The target is 2-amino-4-hydroxy-6-hydroxymethyldihydropteridine pyrophosphokinase from Bacteroidales.

Target sequence: MWDGRRETRHQEKKKVELYLGLGSNQGNRELNIEHAVSMLNVELKTPYKAISSFIETEPWRFESQQKFINAVVLYELDLPEGYNPEAEGLMILEICKDIERKMGRSAEAQYDERGARIYSDRPIDIDILLFGDNKIDCPELTVPHKLMYERDFVMIPLKELNDKL

Starting minibinder sequence: GKKEAIKLAKKLIKVLKKLLKKLEDAGDPDDAGNIELVKLLIEAGEENLQRLKEADEDEEENVIKIFLHFVKFAIRVIKQINQ

Structure prediction before any mutation:
Amino acid sequence: MWDGRRETRHQEKKKVELYLGLGSNQGNRELNIEHAVSMLNVELKTPYKAISSFIETEPWRFESQQKFINAVVLYELDLPEGYNPEAEGLMILEICKDIERKMGRSAEAQYDERGARIYSDRPIDIDILLFGDNKIDCPELTVPHKLMYERDFVMIPLKELNDKL
Amino acid sequence: GKKEAIKLAKKLIKVLKKLLKKLEDAGDPDDAGNIELVKLLIEAGEENLQRLKEADEDEEENVIKIFLHFVKFAIRVIKQINQ
Repeated sequence: MWDGRRETRHQEKKKVELYLGLGSNQGNRELNIEHAVSMLNVELKTPYKAISSFIETEPWRFESQQKFINAVVLYELDLPEGYNPEAEGLMILEICKDIERKMGRSAEAQYDERGARIYSDRPIDIDILLFGDNKIDCPELTVPHKLMYERDFVMIPLKELNDKL
Repeated sequence: GKKEAIKLAKKLIKVLKKLLKKLEDAGDPDDAGNIELVKLLIEAGEENLQRLKEADEDEEENVIKIFLHFVKFAIRVIKQINQ
């Protein structure tokens, strides 16, 4: 029988940078971003390394009541040296989706006359921007994020973060 | 350290539960969003408490830092609701 105490969890690890984009255009937008970061710290098992200033941007083709507030957050993850980038990226994506769903539960639910729930946009959007030097291109996930380089609401806070580091 | 963080987590959860009861007893439909937010904070507080209890020596520093970030956020929510 394999001895499970062979210290495999203490094998060589490397630090891998994870940049996440955060956006909110509903409710208390700054509080929503802070809430998402609090949940990300728990799920990623480490506090963030750095976070940008929050910036306000105009909504793009949204039927929204408020302008967006956007930020970029940086995590340093300790991953096994031979990790699988696609598998890890998809796990991170699921974490992001779970947080978006949980925070959708805190949004005010509305119901029509028949009791069916009326769904609206979530109070938070979490995008994977960069994940180490990895390139991921699968149906669920594209890293680097597909449009990040064309979006000021990503590039401005990202440049701010990099200038601080 | 860890023992003090556990005590603080238990106190914070009690405060959040009292706040939830206050909001629910008031019956104000405008509080529906705050009620749901406080419920999420209680759930997160209990998760942080469990992680504090389970943390080994290697994890302890990170688990405490994560909890303290949550405390700061939770206090801001409490203050905003009580305005």

All structures and outcomes here came from a prediction model rather than from measurement, and real binding may differ.

## Design 1: Glu36→Asp/Asn62→Tyr

In the starting binder, which served as the first template, Glu36 on helix 2 rested against the target's Ser106, while Asn62 on helix 3 only grazed the target loop of Lys45, Thr46 and Pro47. Shortening the acid and enlarging the amide to an aromatic ring gave a design far inferior by the score. The model could not place it reliably on the target. The ring may have crowded the loop, but either mutation could have been responsible.

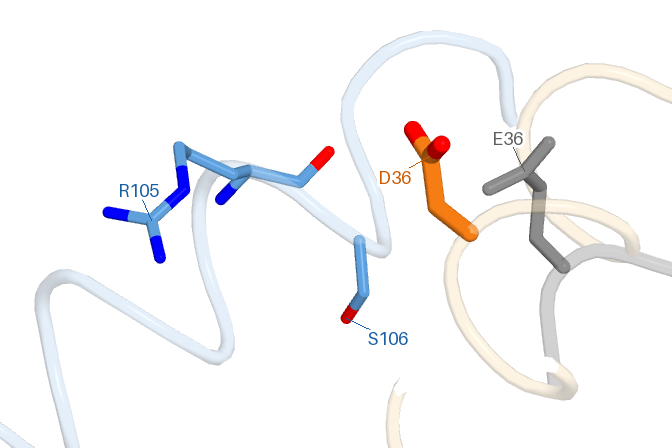
Glu36→Asp beside target Arg105 and Ser106, with the old side chain in gray, the new one in orange and target residues in blue. The close-ups each come from a single predicted structure, whose polar contacts are dashed; the discussion ignores those that don't recur across predictions.

## Design 2: Arg51→Phe/Ile66→Ala

The binder's Arg51, on helix 2, lay against target Val42 and hydrogen-bonded to its backbone. Ile66, on helix 3, sat among target Asn41, Val42, Lys45, Thr46 and Pro47, where a helix runs out into a loop. With both replaced, predicted affinity was lower, and no dependable pose emerged. Phenylalanine cannot donate the hydrogen bond and alanine fills little space, so both changes plausibly weakened the hold around Val42.

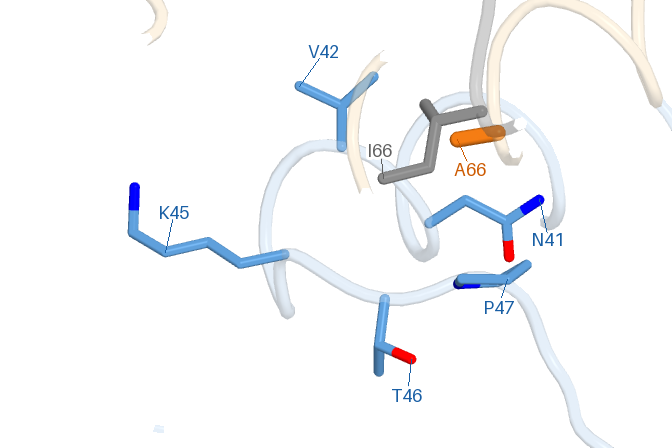
Ile66→Ala with target Asn41, Val42, Lys45, Thr46 and Pro47.

## Design 3: Ile66→Met/Gln80→Arg

Here the binder's Ile66 became a longer, unbranched methionine, and Gln80, which hydrogen-bonded to target Asn28 from the end of helix 3, became arginine. Predicted affinity was much lower, and the binder's placement was uncertain. A flexible chain may fit the patch around Val42 less well than a branched one, or arginine may have overshot Asn28; the pair could not distinguish these possibilities.

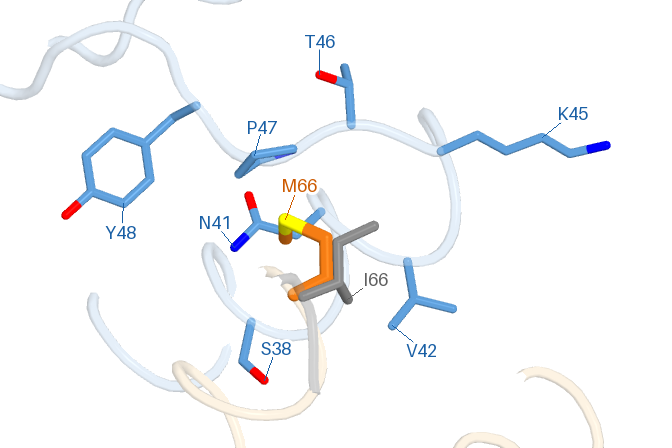
Ile66→Met laid onto the template's pose, with target Ser38, Asn41, Val42 and Lys45 through Tyr48.

## Design 4: His69→Arg

His69, on the binder's helix 3, packed against target Tyr48. Arginine in its place was far inferior by the score and left the model without a convincing complex. I would infer that the compact imidazole ring suited this spot better than a long, permanently charged chain.

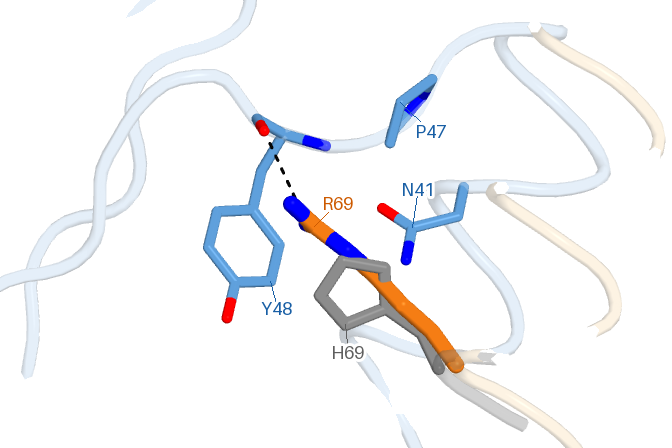
His69→Arg near target Asn41, Pro47 and Tyr48.

## Design 5: Glu47→Phe

The binder's Glu47, on helix 2, touched target Val42 and lay close to the like charge of target Glu43. Exchanging it for phenylalanine made predicted affinity much lower, with no trustworthy pose. Removing a repulsion and offering a ring to a valine sounds favorable, and the contacts did not explain the result. Perhaps this template could not settle around the extra bulk.

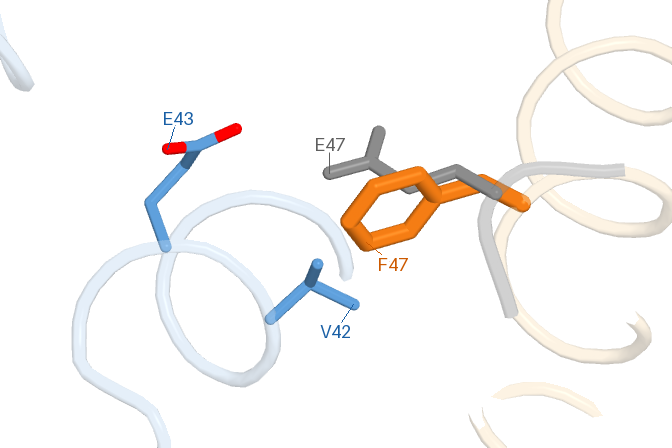
Glu47→Phe next to target Val42 and Glu43.

## Design 6: Ile66→Ala

This time the binder's Ile66 was trimmed on its own, removing most of the side chain that met target Asn41, Val42 and the Lys45–Pro47 loop. The design was far inferior by the score, and again had no well-defined position on the target. The single mutation suggested that a methyl group was too little to fill this patch.

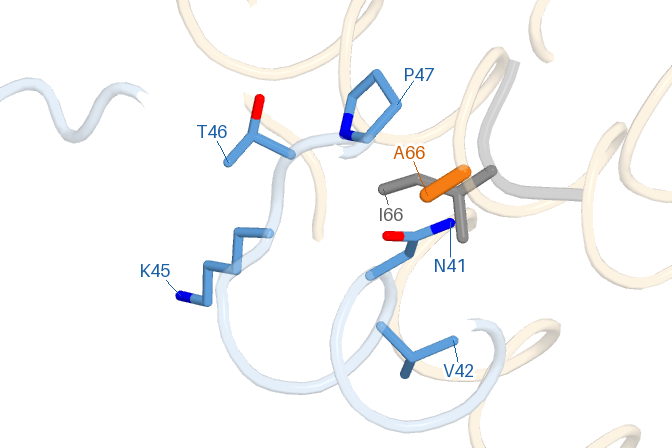
Ile66→Ala facing target Asn41, Val42 and the Lys45–Pro47 loop.

## Design 7: Leu40→Met

Leu40, on the binder's helix 2, contacted target His35 and Ser106. With methionine there, predicted affinity was higher, and this design became the template. Met40 kept the His35 contact but no longer touched Ser106, so added contacts did not account for the gain. A side chain less bulky at its middle may simply have sat more comfortably beside the histidine.

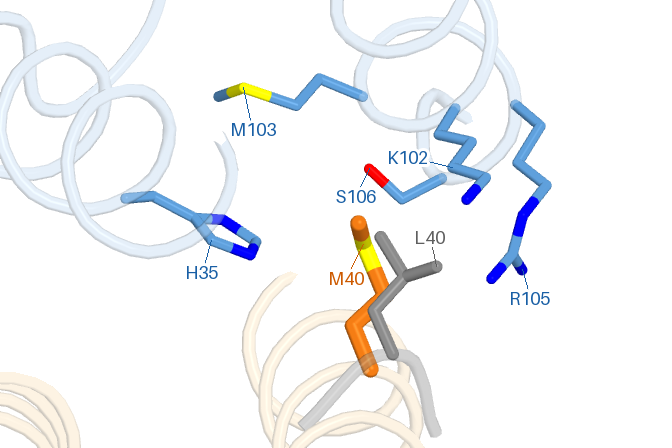
Leu40→Met with target His35, Lys102, Met103, Arg105 and Ser106.

## Design 8: Ala32→Arg/Asn62→Ser

The binder's Ala32, on helix 2, had no persistent partner on the target, and Asn62 only brushed the Lys45–Pro47 loop. The double mutant was inferior to the Met40 template by the score. Yet Arg32 formed a salt bridge with target Glu108, and Ser62 hydrogen-bonded to the backbone of target Lys45. Polar bonds at the edge of an interface compete with water and often earn little, though that alone would not explain a loss.

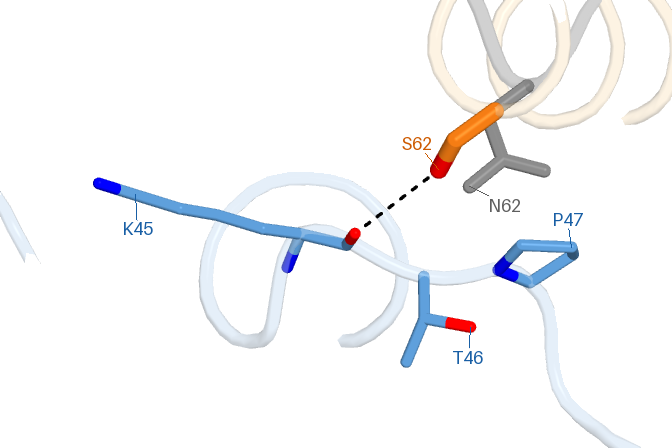
Asn62→Ser beside target Lys45, Thr46 and Pro47.

## Design 9: Gly33→Asn/Ile66→Val

Gly33, on the binder's helix 2, made no lasting target contact, whereas Ile66 still occupied the patch by Val42 and the loop. Replacing both proved superior by the score, and the pair was carried forward with Met40. Asn33 also stayed clear of the target. Val66 kept target Asn41, Val42, Thr46 and Pro47 but gave up Lys45, and the binder's Glu47 picked up packing against Val42. Valine may have preserved enough branched bulk while letting the helices seat better, although Asn33 could have helped through the binder's own structure.

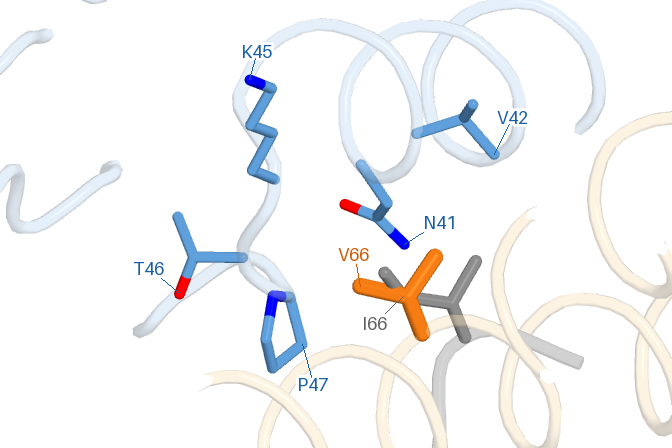
Ile66→Val among target Asn41, Val42, Lys45, Thr46 and Pro47.

## Design 10: Arg51→Glu

This mutation reversed the charge of the binder's Arg51, which packed on target Val42 and hydrogen-bonded to its backbone. Predicted affinity was lower than the template's. Glu51 found a salt bridge with target Lys45 but lost both Val42 contacts. In this pose, an exposed ion pair was apparently a poor trade for a bond to the main chain at the end of a helix.

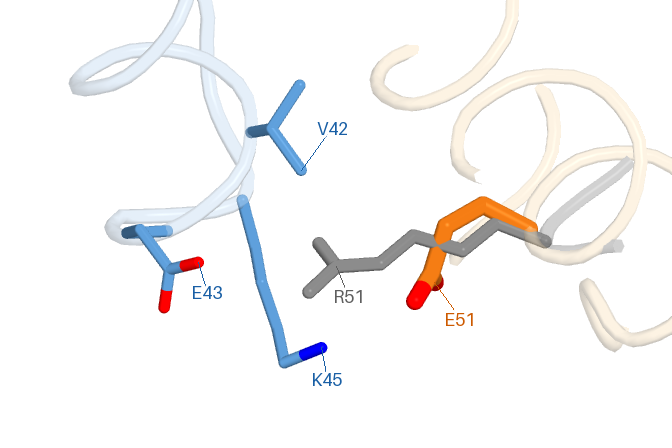
Arg51→Glu near target Val42, Glu43 and Lys45.

## Design 11: Leu37→Phe

Leu37, on the binder's helix 2, made only glancing contact with target Leu31 and His35. Enlarging it to phenylalanine gave a design far inferior by the score. The ring did pack on both residues, so more contact was no guarantee of a better fit. It may have wedged the surfaces apart or disturbed the binder's own helix packing.

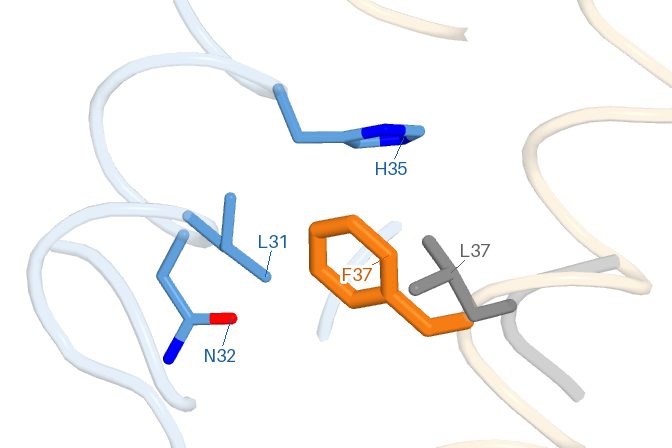
Leu37→Phe against target Leu31, Asn32 and His35.

## Design 12: Val66→Ile/Arg76→Glu

The binder's Val66, in contact with target Asn41, Val42, Thr46 and Pro47, reverted to isoleucine. Further along helix 3, Arg76, which packed and formed a salt bridge with target Glu34, became glutamate. By the score, the result was inferior. Ile66 regained Lys45 but lost Val42, while Glu76 touched target Leu31 instead of Glu34. Trading an attraction for a possible repulsion was a likely cost, but the larger residue at 66 may have shared the blame.

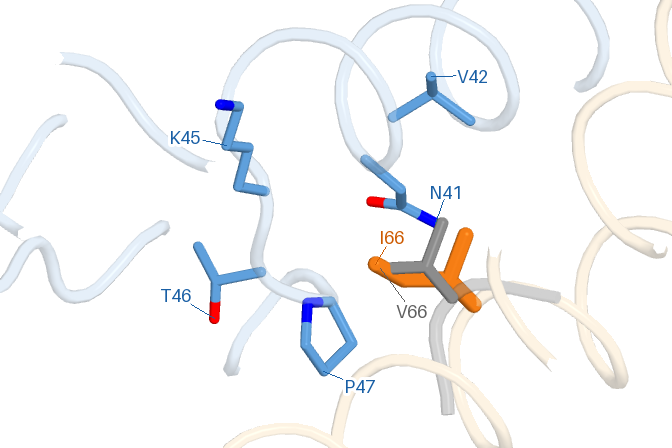
Val66→Ile with target Asn41, Val42, Lys45, Thr46 and Pro47.

## Design 13: Lys65→Glu

Lys65, on the binder's helix 3, leaned on target Pro47. Reversing its charge left predicted affinity essentially unchanged, and the template kept its lysine. Glu65 packed on the same proline, suggesting that the contact relied on the carbon stem common to both side chains.

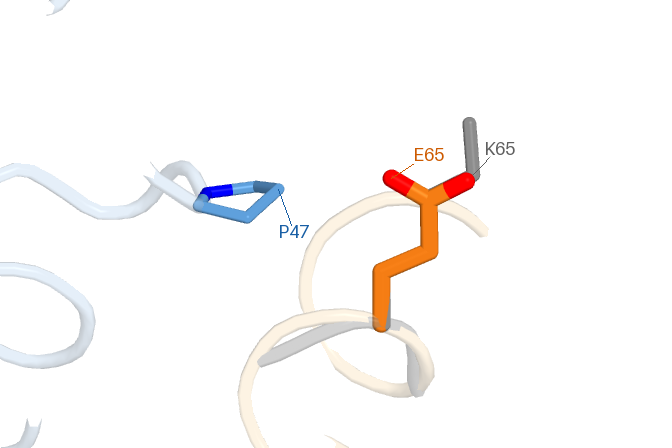
Lys65→Glu beside target Pro47.

## Design 14: Met40→Asp/Glu47→Phe

In the template, the binder's Met40 now lay against target His35, Lys102 and Met103, and Glu47 touched target Val42 near the like-charged Glu43. With aspartate at 40 and phenylalanine at 47, predicted affinity was much higher, and this design became the template.

The binder shifted on the target. Asp40 hydrogen-bonded to His35, packed on His35 and Met39, and formed a salt bridge with Lys102. Phe47 covered target Asn41, Val42, Lys45, Thr46 and Pro47, the patch once held by Ile66. The binder's Asn62 gained a hydrogen bond to the backbone of target Tyr48, and its Glu43 moved against Val42, close to the target's own Glu43. Meanwhile binder Arg51 lost its backbone bond to Val42, Lys65 left Pro47, and Val66 left Asn41.

Glu47→Phe alone had fared very poorly in the starting binder, so its value seemed to depend on context. Asp40 may have anchored a pose that accommodated the ring, or the smaller Val66 may have made room. Neither new mutation could be credited separately.

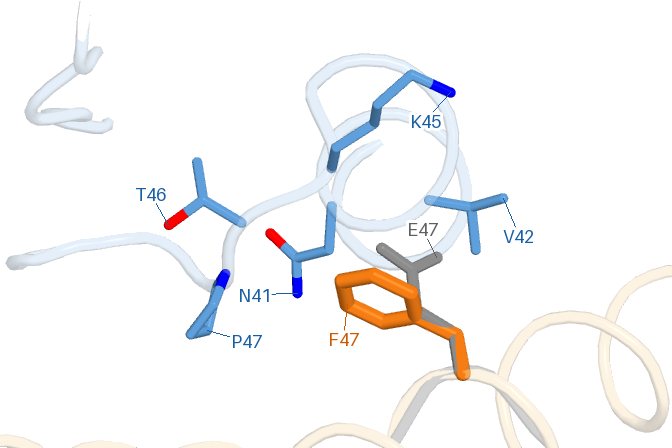
Glu47→Phe with the earlier binder laid onto this design's pose, showing target Asn41, Val42, Lys45, Thr46 and Pro47.

## Design 15: Leu37→Asp/Phe73→Lys

In the shifted pose, the binder's Leu37 packed on target His35, and Phe73 on helix 3 covered target Leu31 and Glu34. Making both charged was far inferior by the score, and the model no longer settled on a pose. Lysine might have paired with Glu34, but losing two hydrophobic side chains along this target helix probably outweighed any such attraction.

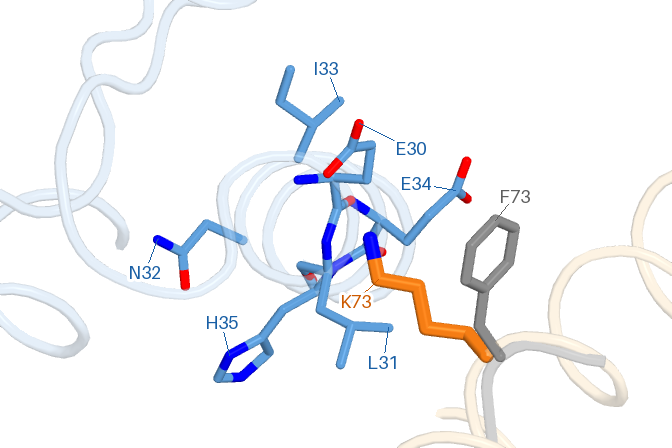
Phe73→Lys laid onto the template's pose, with target residues Glu30 through His35.

## What the target wants

Design 14 was the best overall, far superior to the start by the score and with a confidently predicted interface. It differed from the start by Gly33→Asn/Leu40→Asp/Glu47→Phe/Ile66→Val.

Final sequence: GKKEAIKLAKKLIKVLKKLLKKLEDAGDPDDANNIELVKDLIEAGEFNLQRLKEADEDEEENVIKVFLHFVKFAIRVIKQINQ

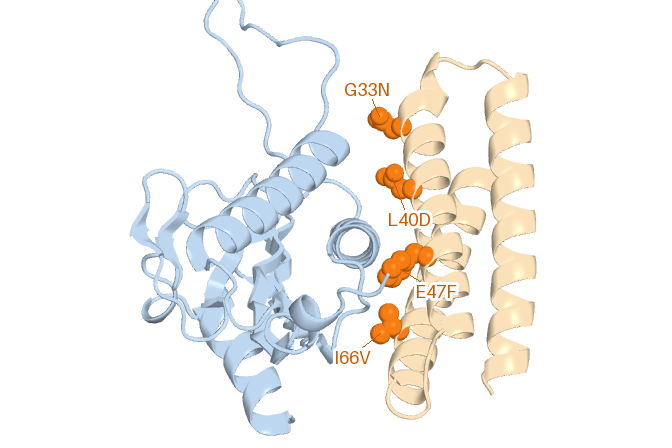
The whole final complex, with the target in pale blue, the binder in pale orange and the side chains that differ from the start as orange spheres.

The predictions favored two binder helices lying along the target's Leu31–Glu43 helix and the following loop. On helix 2, they favored a short acid at 40 for target His35 and Lys102, together with an aromatic ring at 47 over Val42 and the loop. Leucine at 37, against His35, was preferred to a larger ring.

On helix 3, the favored arrangement had a small branched hydrophobe at 66 against target Pro47 and Tyr48, with Asn62 bonded to the Tyr48 backbone and His69 to Glu34. Phe70 rested on target Ser38, while Phe73, Arg76 and Val77 covered Leu31. Position 65 tolerated either charge in the earlier pose.

The predictions argued against alanine at 66, arginine at 69, phenylalanine at 37, and charges at 37 and 73 together. Glutamate at 51 was disfavored in the earlier pose, as was glutamate at 76 when paired with Ile66. An added salt bridge was not enough in itself, and the ring at 47 was favored only in the company of Asn33, Asp40 and Val66.